The target is a DUF5659 domain-containing protein from Chlamydiia.

Target sequence: MKNDFKIIISSDLDYEDLCAEIYFDNQFVAILTQEKGFENLLIEIYPPENKKSWLFKFSEFENILKKAKEKLWEMQKK

Starting antibody Fv (VH and VL, each numbered sequentially): VH: EVQLVESGGGLVQPGGSLRLSCAASGFTILDSPMHWVRQSPGKGLEWVARIRLDGSIIRYADSVKGRFTISADTSKNTAYLQMNSLRAEDTAIYYCSREYPYPPNVIDYWGQGTLVTVSS VL: DIQMTQSPILLSASVGDRVTITCRASQDISISVAWYQQRTNGSPRLLIYSEIILFSGVPSRFSGSRSGTDFTLTISSLQPEDEADYYCQQTYKKPLTFGAGTKVEIK

This is the structural model for those sequences.
């Protein structure tokens, strides 16, 4: 167990614009979407496969959300 | 038990039309995006179309845009693929498939497939 | 479009062998890969998604790994029922694309 967040900037068939996907130990956690503009980001959060809920350190989760938003902005400028 | 049963395949001349059906059971198509994916000896597996009824989101592969229409009838729990202006390159087994809810773009169940042959 | 280049095209092995199949993406796609099994006269069946996550009901002898853009499906001890075609798929971006497949035969 690595306790490792990953951010993937990708496209989803539901959306025209790039999305930011958040994974924890390769399990999908959430997707940030910008269909209503980057200033109005939406986040959809999903449950873990074999648990009732996610358990994250507050500061780590806060930081990964911030990093995901920053990375999404950086990638869409290219 | 999730089941997807395709029907409506057959032999058709170039320029002709066919309508494929995909009867779903064990889940409601309101809850899961549905795909059509085709398989041919020349091109292997090729994604064709996707529909998400929640939000009315529809997407097509470039090779079929303007010719194919994906739709669904929730009262029959059935998805459809209307194929117009068929070409020889459309010859394939057409699978109806269900999208896994997360992560995006993963397919968890496939039907048995229905053969479409486009030949002069 | 992202190309998924699969190798080998054909693999012949004995029951009990460790089998590996490789799929190379034409660009960085991080962990965004799924693997499917298709037995003769059957339809594809999901094995693995997100590089390493085993789909429900899939035997634990199946596993996935990645080195950069090279993705590997491993069968730790080949069983007779594993004779099939295997496909990778990138789940990273539109359009969804698949590898050309690997046929696994039992000697």
């Amino acid at each position: 167990m690595k306790n490792d967040f990953k951010i993937i900037i990708s496209s989803d068939l539901d959306y025209e614009d790039l999305c930011a996907e958040i994974y924890f130990d390769n399990q999908f956690v959430a997707i940030l979407t910008q269909e209503k503009g980057f200033e109005n980001l939406l986040i959809e959060i999903y449950p873990p496969e074999n648990k009732k809920s996610w358990l994250f350190k507050f500061s780590e989760f806060e930081n990964i959300l911030k990093k995901a938003k920053e990375k999404l902005w950086e990638m869409q400028k290219k | 038990e999730v089941q997807l049963v395709e029907s409506g395949g057959g032999l058709v001349q170039p320029g002709g039309s066919l309508r494929l059906s995909c009867a779903a059971s064990g889940f409601t198509i309101l809850d899961s995006p549905m795909h059509w994916v085709r398989q041919s000896p020349g091109k292997g597996l090729e994604w064709v179309a996707r529909i998400r009824l929640d939000g009315s989101i529809i997407r097509y592969a470039d090779s079929v845009k303007g010719r194919f229409t994906i739709s669904a009838d929730t009262s029959k729990n059935t998805a459809y693929l209307q194929m117009n202006s068929l070409r020889a390159e459309d010859t394939a087994i057409y699978y109806c498939s269900r999208e896994y809810p997360y992560p995006p773009n993963v397919i968890d169940y496939w039907g048995q497939g229905t053969l479409v042959t486009v030949s002069s | 479009d992202i190309q998924m280049t699969q190798s080998p095209i054909l693999l012949s092995a004995s029951v009990g062998d460790r089998v590996t199949i490789t799929c190379r993406a034409s660009q960085d796609i991080s962990i965004s890969v799924a693997w499917y099994q298709q037995r003769t006269n059957g339809s594809p069946r999901l094995l693995i998604y997100s590089e390493i996550i085993l789909f429900s009901g899939v035997p634990s002898r199946f596993s996935g790994s990645r080195s950069g853009t090279d993705f590997t499906l491993t069968i730790s001890s080949l069983q007779p029922e594993d004779e099939a075609d295997y496909y990778c798929q990138q789940t990273y971006k539109k359009p969804l694309t698949f590898g050309a497949g690997t046929k696994v035969e039992i000697k």

All structures and outcomes here come from computation, and none has been measured in an experiment.

## Design 1

Model output for VH Y102R with VL I31T: greatly impaired binding compared with the starting design, which remains the template. In CDR-H3, VH Tyr102 lies against target Phe28, Tyr46 and Pro47 and hydrogen-bonds to that proline's backbone. In CDR-L1, VL Ile31 sits among target Lys6, Ile8, Tyr23 and Asn26. The mutant cannot be placed reliably on the target, possibly because both mutations trade nonpolar surface for more polar groups.

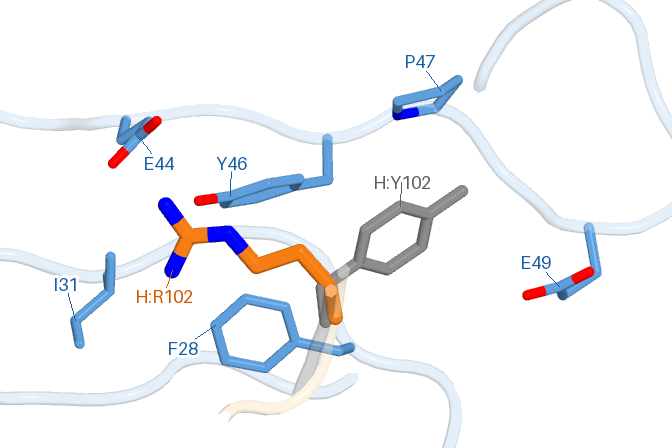
VH Y102R laid onto the template's pose near target Phe28, Tyr46 and Pro47, with the old side chain gray, the new one orange and target residues blue. Dashes in these pictures mark polar contacts in a single prediction; the text follows the consensus of the predictions, so the two can differ.

## Design 2

Bottom line on VH I57Y with VL K94M: poorer predicted binding. VH Ile57 in CDR-H2 rests on target Asp14. VL Lys94 in CDR-L3 touches target Leu13 and hydrogen-bonds to Ser11 and the Tyr15 backbone. No dependable pose emerges for the mutant. Methionine lacks lysine's hydrogen-bonding amine and tyrosine needs more room than isoleucine, so either could be responsible.

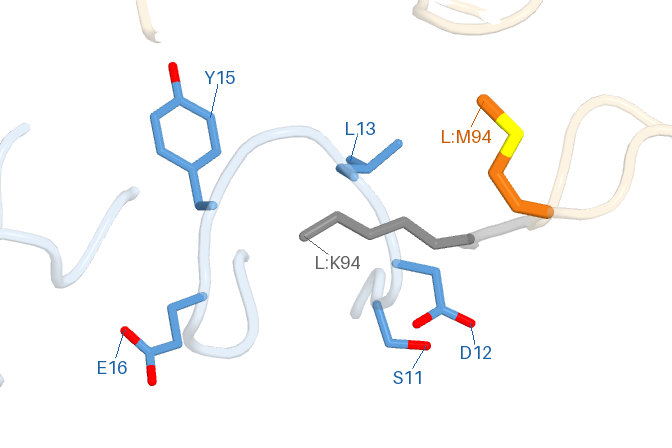
VL K94M beside target Ser11, Leu13 and Tyr15.

## Design 3

In this binder, VL I31Q with VL S32N sharply reduces predicted binding. VL Ser32 only grazes target Ile8, whereas VL Ile31 nestles against that residue and target Tyr23. The mutant's placement is uncertain. Both polar replacements of VL Ile31 fare badly, which suggests a need for a hydrophobic side chain, although neither is tested alone.

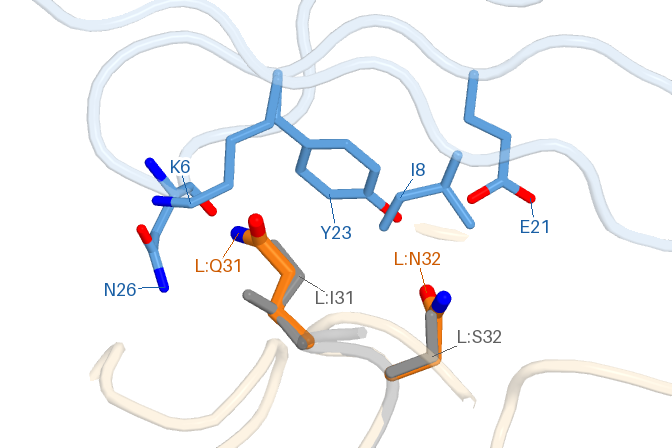
VL I31Q and S32N laid onto the template's pose near target Lys6, Ile8, Tyr23 and Asn26.

## Design 4

VH P103K: a better binder, by prediction. The CDR-H3 lysine lies against target Tyr23 and Phe28 just as proline did, so the differences appear elsewhere. VH Arg52 gains a salt bridge to target Glu44 while losing its packing against Asp14, and VH Tyr102 shifts from target Phe28 and Tyr46 toward Pro48 and Glu49. Removing a rigid proline may let the loop resettle, and a positive charge plausibly suits this acidic surface. This design becomes the template.

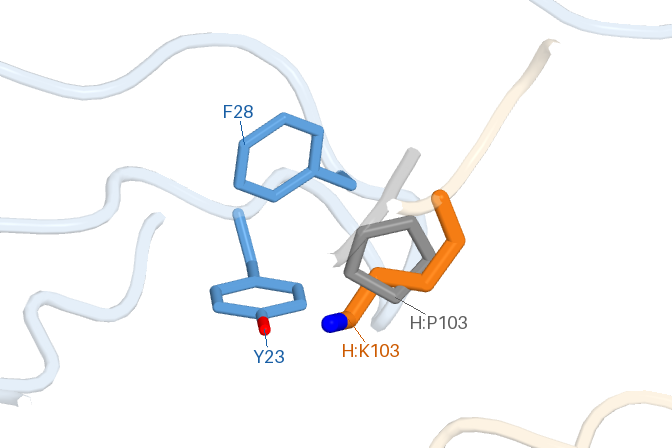
VH P103K against target Tyr23 and Phe28.

## Design 5

In comparison to the template, the binder carrying VH P104E shows a loss of predicted affinity. VH Pro104 rests on target Phe28 and Tyr46. Glutamate hydrogen-bonds to that tyrosine but brings its negative charge close to target Asp12, Asp14 and Glu44, and VH Asn105 loses its bond to Asp12. Repulsion probably outweighs the new links from VH Lys103 to target Glu21 and Tyr23.

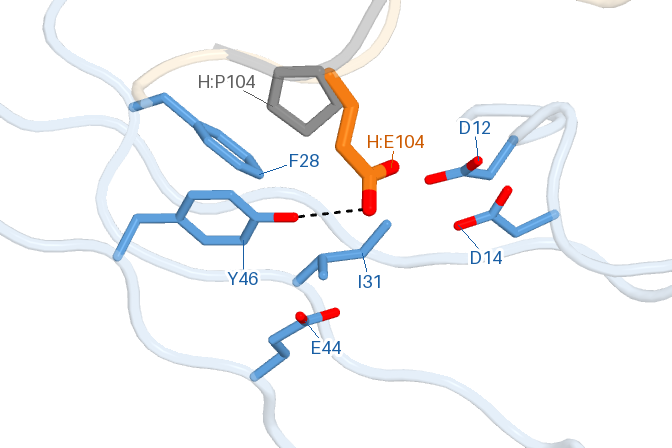
VH P104E among target Asp12, Asp14, Glu44 and Tyr46.

## Design 6

Model output for VH R52Y with VH I57V: impaired binding to the target. In CDR-H2, VH Arg52 forms salt bridges with target Asp14 and Glu44, while tyrosine finds no lasting contact. Valine still touches Asp14, as isoleucine did. Farther off, VL Tyr92 and Lys94 lose their backbone bonds to target Ser11. The missing charge pairs are the likelier cause.

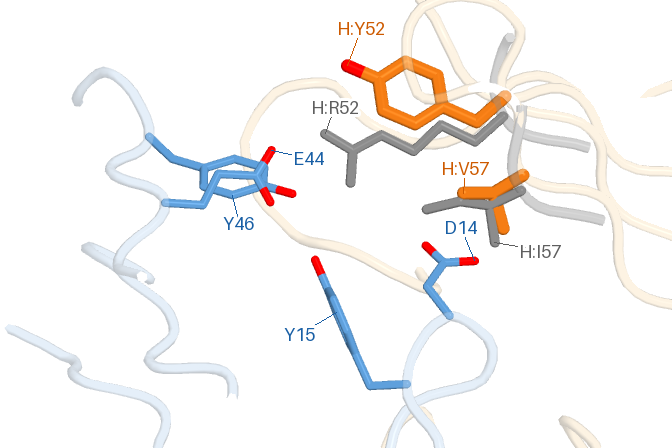
VH R52Y and I57V near target Asp14 and Glu44.

## Design 7

Bottom line on VH R52H with VH P104W: much poorer predicted binding. The mutant has no trustworthy pose to interpret. Histidine is short and mostly neutral, so it is unlikely to reproduce arginine's salt bridges to target Asp14 and Glu44. Tryptophan may also crowd the spot where proline meets target Phe28 and Tyr46.

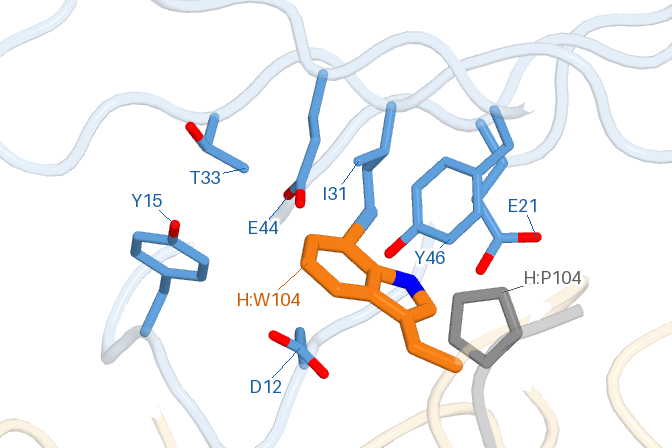
VH P104W near target Asp12, Glu44 and Tyr46.

## Design 8

In this binder, VH R50N with VH P104V greatly reduces modelled binding. VH Arg50 in CDR-H2 leans on target Leu13 and pairs with Asp14, and asparagine has neither its reach nor its charge. Valine keeps VH position 104 nonpolar but gives up proline's hold on the backbone. With the mutant's pose unresolved, either mutation could account for the drop.

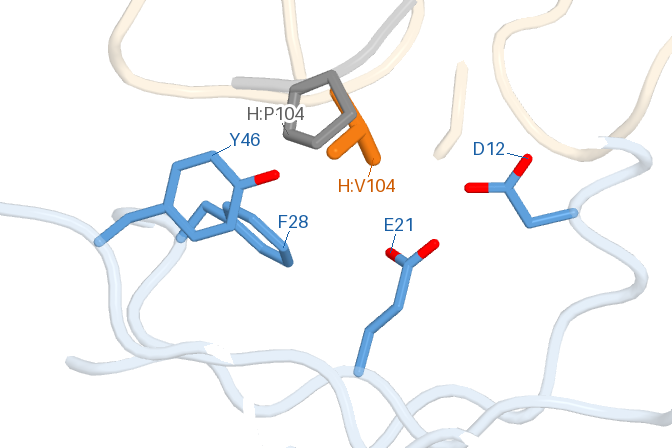
VH P104V near target Phe28 and Tyr46.

## Design 9

VH G55K with VL I53L: a better predicted binder. VH Gly55 in CDR-H2 has no stable contact, whereas lysine reaches out to hydrogen-bond with target Tyr15 and form a salt bridge with Glu35. In CDR-L2, leucine covers target Asn26 and Gln27 as isoleucine did. The new charge pair is a plausible explanation, but the mutations are not tested separately. Both enter the template.

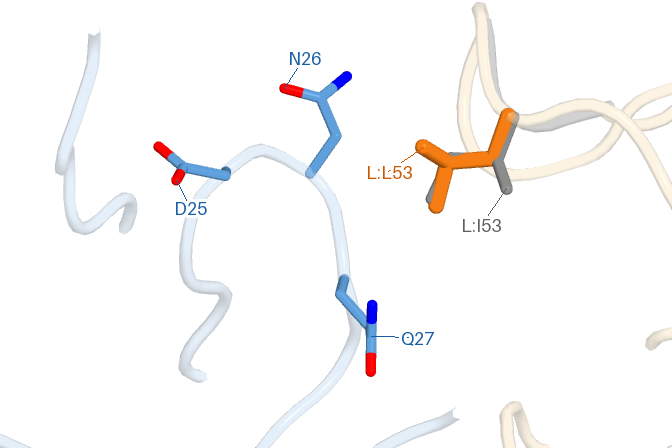
VL I53L beside target Asp25, Asn26 and Gln27.

## Design 10

In comparison to the template, the binder carrying VH K55G and VH K103P shows a large loss of predicted affinity. These reversions shift the pose. Glycine gives up target Tyr15 and Glu35, proline keeps Tyr23 but not Phe28, and VH Arg52 loses its salt bridge to target Glu44. The result supports the lysines as a pair without showing how much each contributes, and the template keeps both.

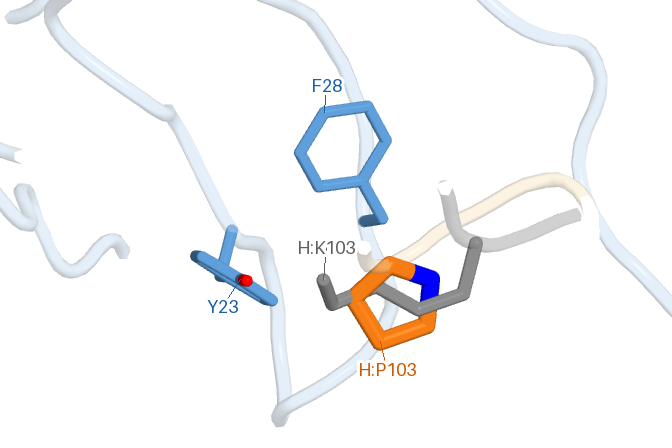
VH K103P beside target Tyr23 and Phe28.

## Design 11

Model output for VL Y92K with VL K93N: improved binding to the target. These CDR-L3 residues run along a target strand. Like the tyrosine, VL Lys92 touches target Ile8 and Ser10 and hydrogen-bonds to the backbones of Ile9 and Ser11, so the aromatic ring appears dispensable. VL Asn93 adds a hydrogen bond to the backbone of target Ser11, a residue the old lysine only rested against. Next door, VL Lys94 settles onto target Ser11 and Asp12. A closer fit along the strand may explain the gain, and both mutations join the template.

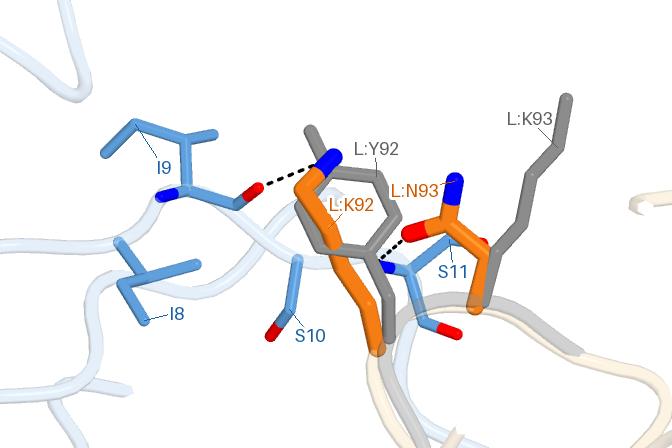
VL Y92K and K93N along target Ile8, Ile9, Ser10 and Ser11.

## Design 12

Bottom line on VH Y102H with VL S30A: predicted binding essentially unaffected. Tyrosine lies along target Pro47, Pro48 and Glu49. Histidine keeps Pro47 and Glu49 and adds a hydrogen bond to the Pro47 backbone, so a smaller ring seems sufficient. In CDR-L1, alanine meets target Ile8 as serine did. Neither mutation is carried forward.

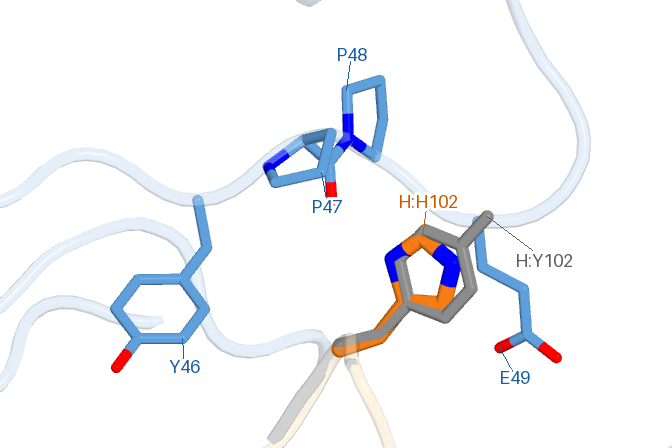
VH Y102H beside target Pro47, Pro48 and Glu49.

## Design 13

In this binder, VH Y100R with VL K92V strongly reduces predicted binding. In CDR-H3, arginine replaces tyrosine's packing and hydrogen bond to target Glu49 with a salt bridge. Valine still touches target Ile8 and Ser10 but drops the hydrogen bonds to Ile9 and Ser11, and VH Arg52 parts from target Glu44. The new charge pair apparently cannot make up for these losses.

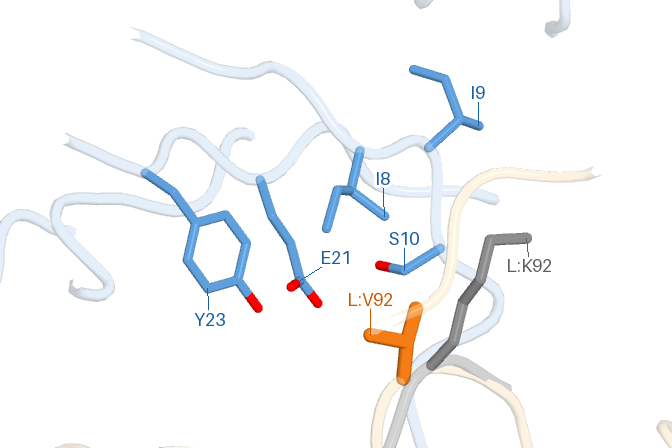
VL K92V near target Ile8, Ile9 and Ser10.

## Design 14

VH Y100V with VH N105E: a far worse binder, as modelled. Valine loses tyrosine's hold on target Glu49. VH Asn105 hydrogen-bonds to target Asp12, whereas glutamate puts a like charge beside it, despite picking up contacts with Leu13. VH Tyr102 also slips off target Pro47 and Pro48. Lost packing and repulsion probably both contribute.

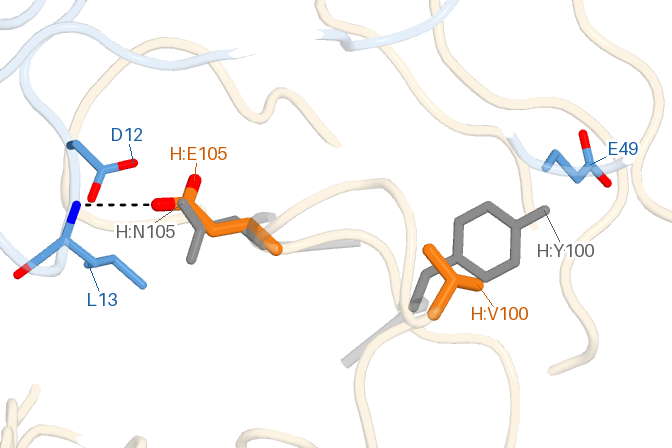
VH N105E and Y100V with target Asp12, Leu13 and Glu49.

## Design 15

In comparison to the template, the binder carrying VH R52N and VL S30D shows about the same predicted affinity. Asparagine exchanges arginine's salt bridges to target Asp14 and Glu44 for a hydrogen bond to Asp14, which now also pairs with VH Lys55. VL Asp30 keeps serine's contact with target Ile8 and adds a salt bridge to Lys6. These gains may offset the loss of arginine. The template is unchanged.

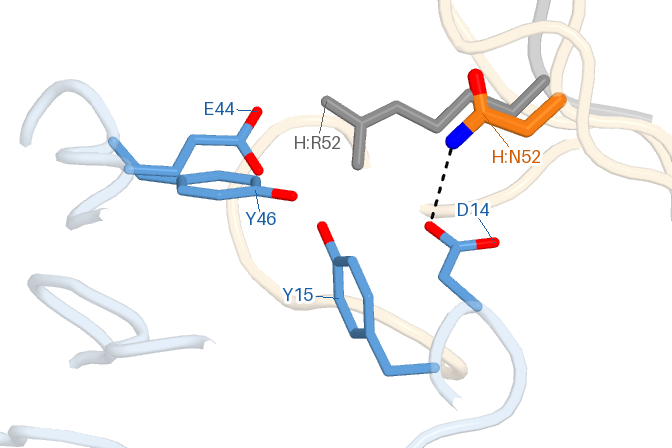
VH R52N near target Asp14 and Glu44.

## Design 16

Model output for VH P101N with VL P95L: impaired binding to the target. VH position 101 only brushes target Tyr46 before and after, and VL position 95 loses a marginal touch on target Leu13, so direct contacts explain little. The prolines may instead shape their loops, since VH Asn105 loses its bond to target Asp12 and VL Lys92 leaves target Ile8.

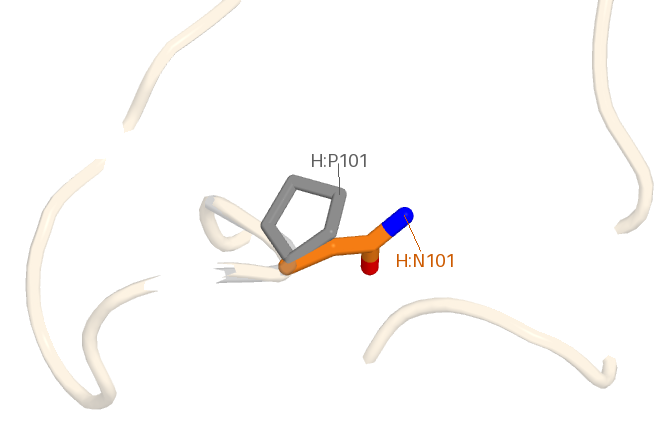
VH P101N, with no target residue close enough to draw.

## Design 17

Bottom line on VL Y49I with VL K94T: poorer computed binding. The framework residue VL Tyr49 hydrogen-bonds to target Glu49, which isoleucine's side chain cannot do. Threonine bonds to the backbone of target Asp12 but gives up lysine's contacts with Ser11, Leu13 and Tyr15. Together with design 2, this hints that VL position 94 benefits from both length and an amine.

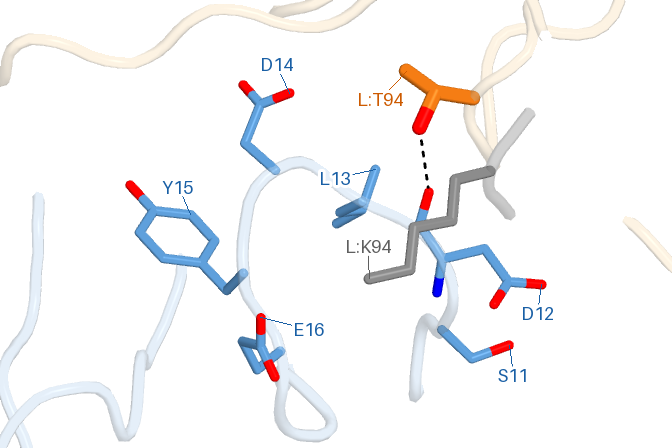
VL K94T beside target Ser11, Asp12, Leu13 and Tyr15.

## Design 18

In this binder, VH I57V with VH P104K leaves predicted binding about the same. Valine retains the contact with target Asp14. Lysine keeps proline's packing against target Phe28 and Tyr46 and adds salt bridges to Asp12 and Asp14, while VH Lys55 loses its hydrogen bond to target Tyr15. Positive charge seems better tolerated here than the glutamate of design 5, but the cost of burying it and loosening the loop may cancel the gains. The template stays as it is.

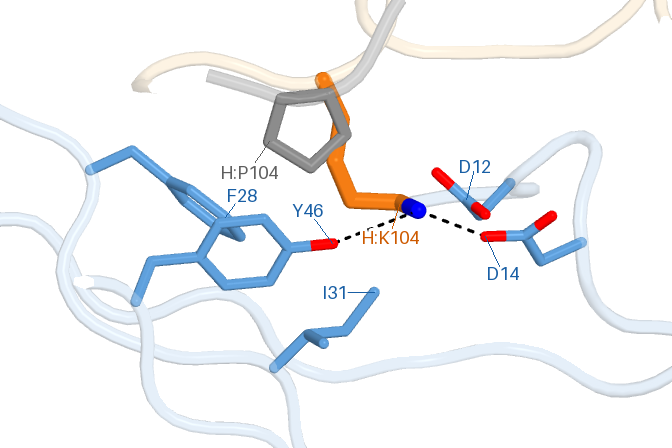
VH P104K among target Asp12, Asp14, Phe28 and Tyr46.

## Final design

Design 11 is the best overall, with far better predicted binding than the start. It carries VH G55K and P103K, and VL I53L, Y92K and K93N.

Final sequence: VH: EVQLVESGGGLVQPGGSLRLSCAASGFTILDSPMHWVRQSPGKGLEWVARIRLDKSIIRYADSVKGRFTISADTSKNTAYLQMNSLRAEDTAIYYCSREYPYKPNVIDYWGQGTLVTVSS VL: DIQMTQSPILLSASVGDRVTITCRASQDISISVAWYQQRTNGSPRLLIYSEILLFSGVPSRFSGSRSGTDFTLTISSLQPEDEADYYCQQTKNKPLTFGAGTKVEIK

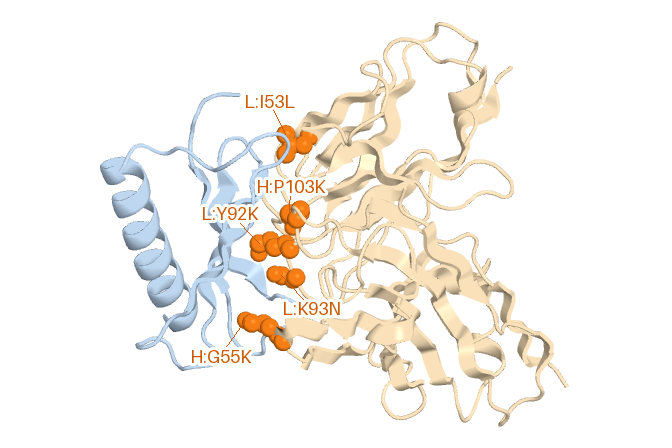
The final complex, with the target pale blue, the binder pale orange and side chains that differ from the start as orange spheres.

## What the target wants

The predictions favor long, positive side chains facing the target's acidic residues: VH Arg50 and Arg52 at target Asp14, the latter also at Glu44, and VH Lys55 at target Glu35. Asparagine at VH position 52 is tolerated alongside VL S30D. In CDR-H3, they favor VH Lys103 across target Tyr23 and Phe28, VH Tyr100 at target Glu49, a ring at VH position 102 against target Pro47, and neutral VH Asn105 beside target Asp12.

In VL, they favor hydrophobic Ile31, hydrogen-bonding Tyr49, and a polar run of Lys92, Asn93 and Lys94 that bonds to the target backbone between Ile9 and Tyr15.

The predictions argue against acidic residues at VH positions 104 and 105, polar replacements for VL Ile31, and removing VH Pro101 and VL Pro95 together. An added salt bridge does not guarantee a gain. Most of these preferences rest on paired mutations, and only VH P103K and P104E are tested alone.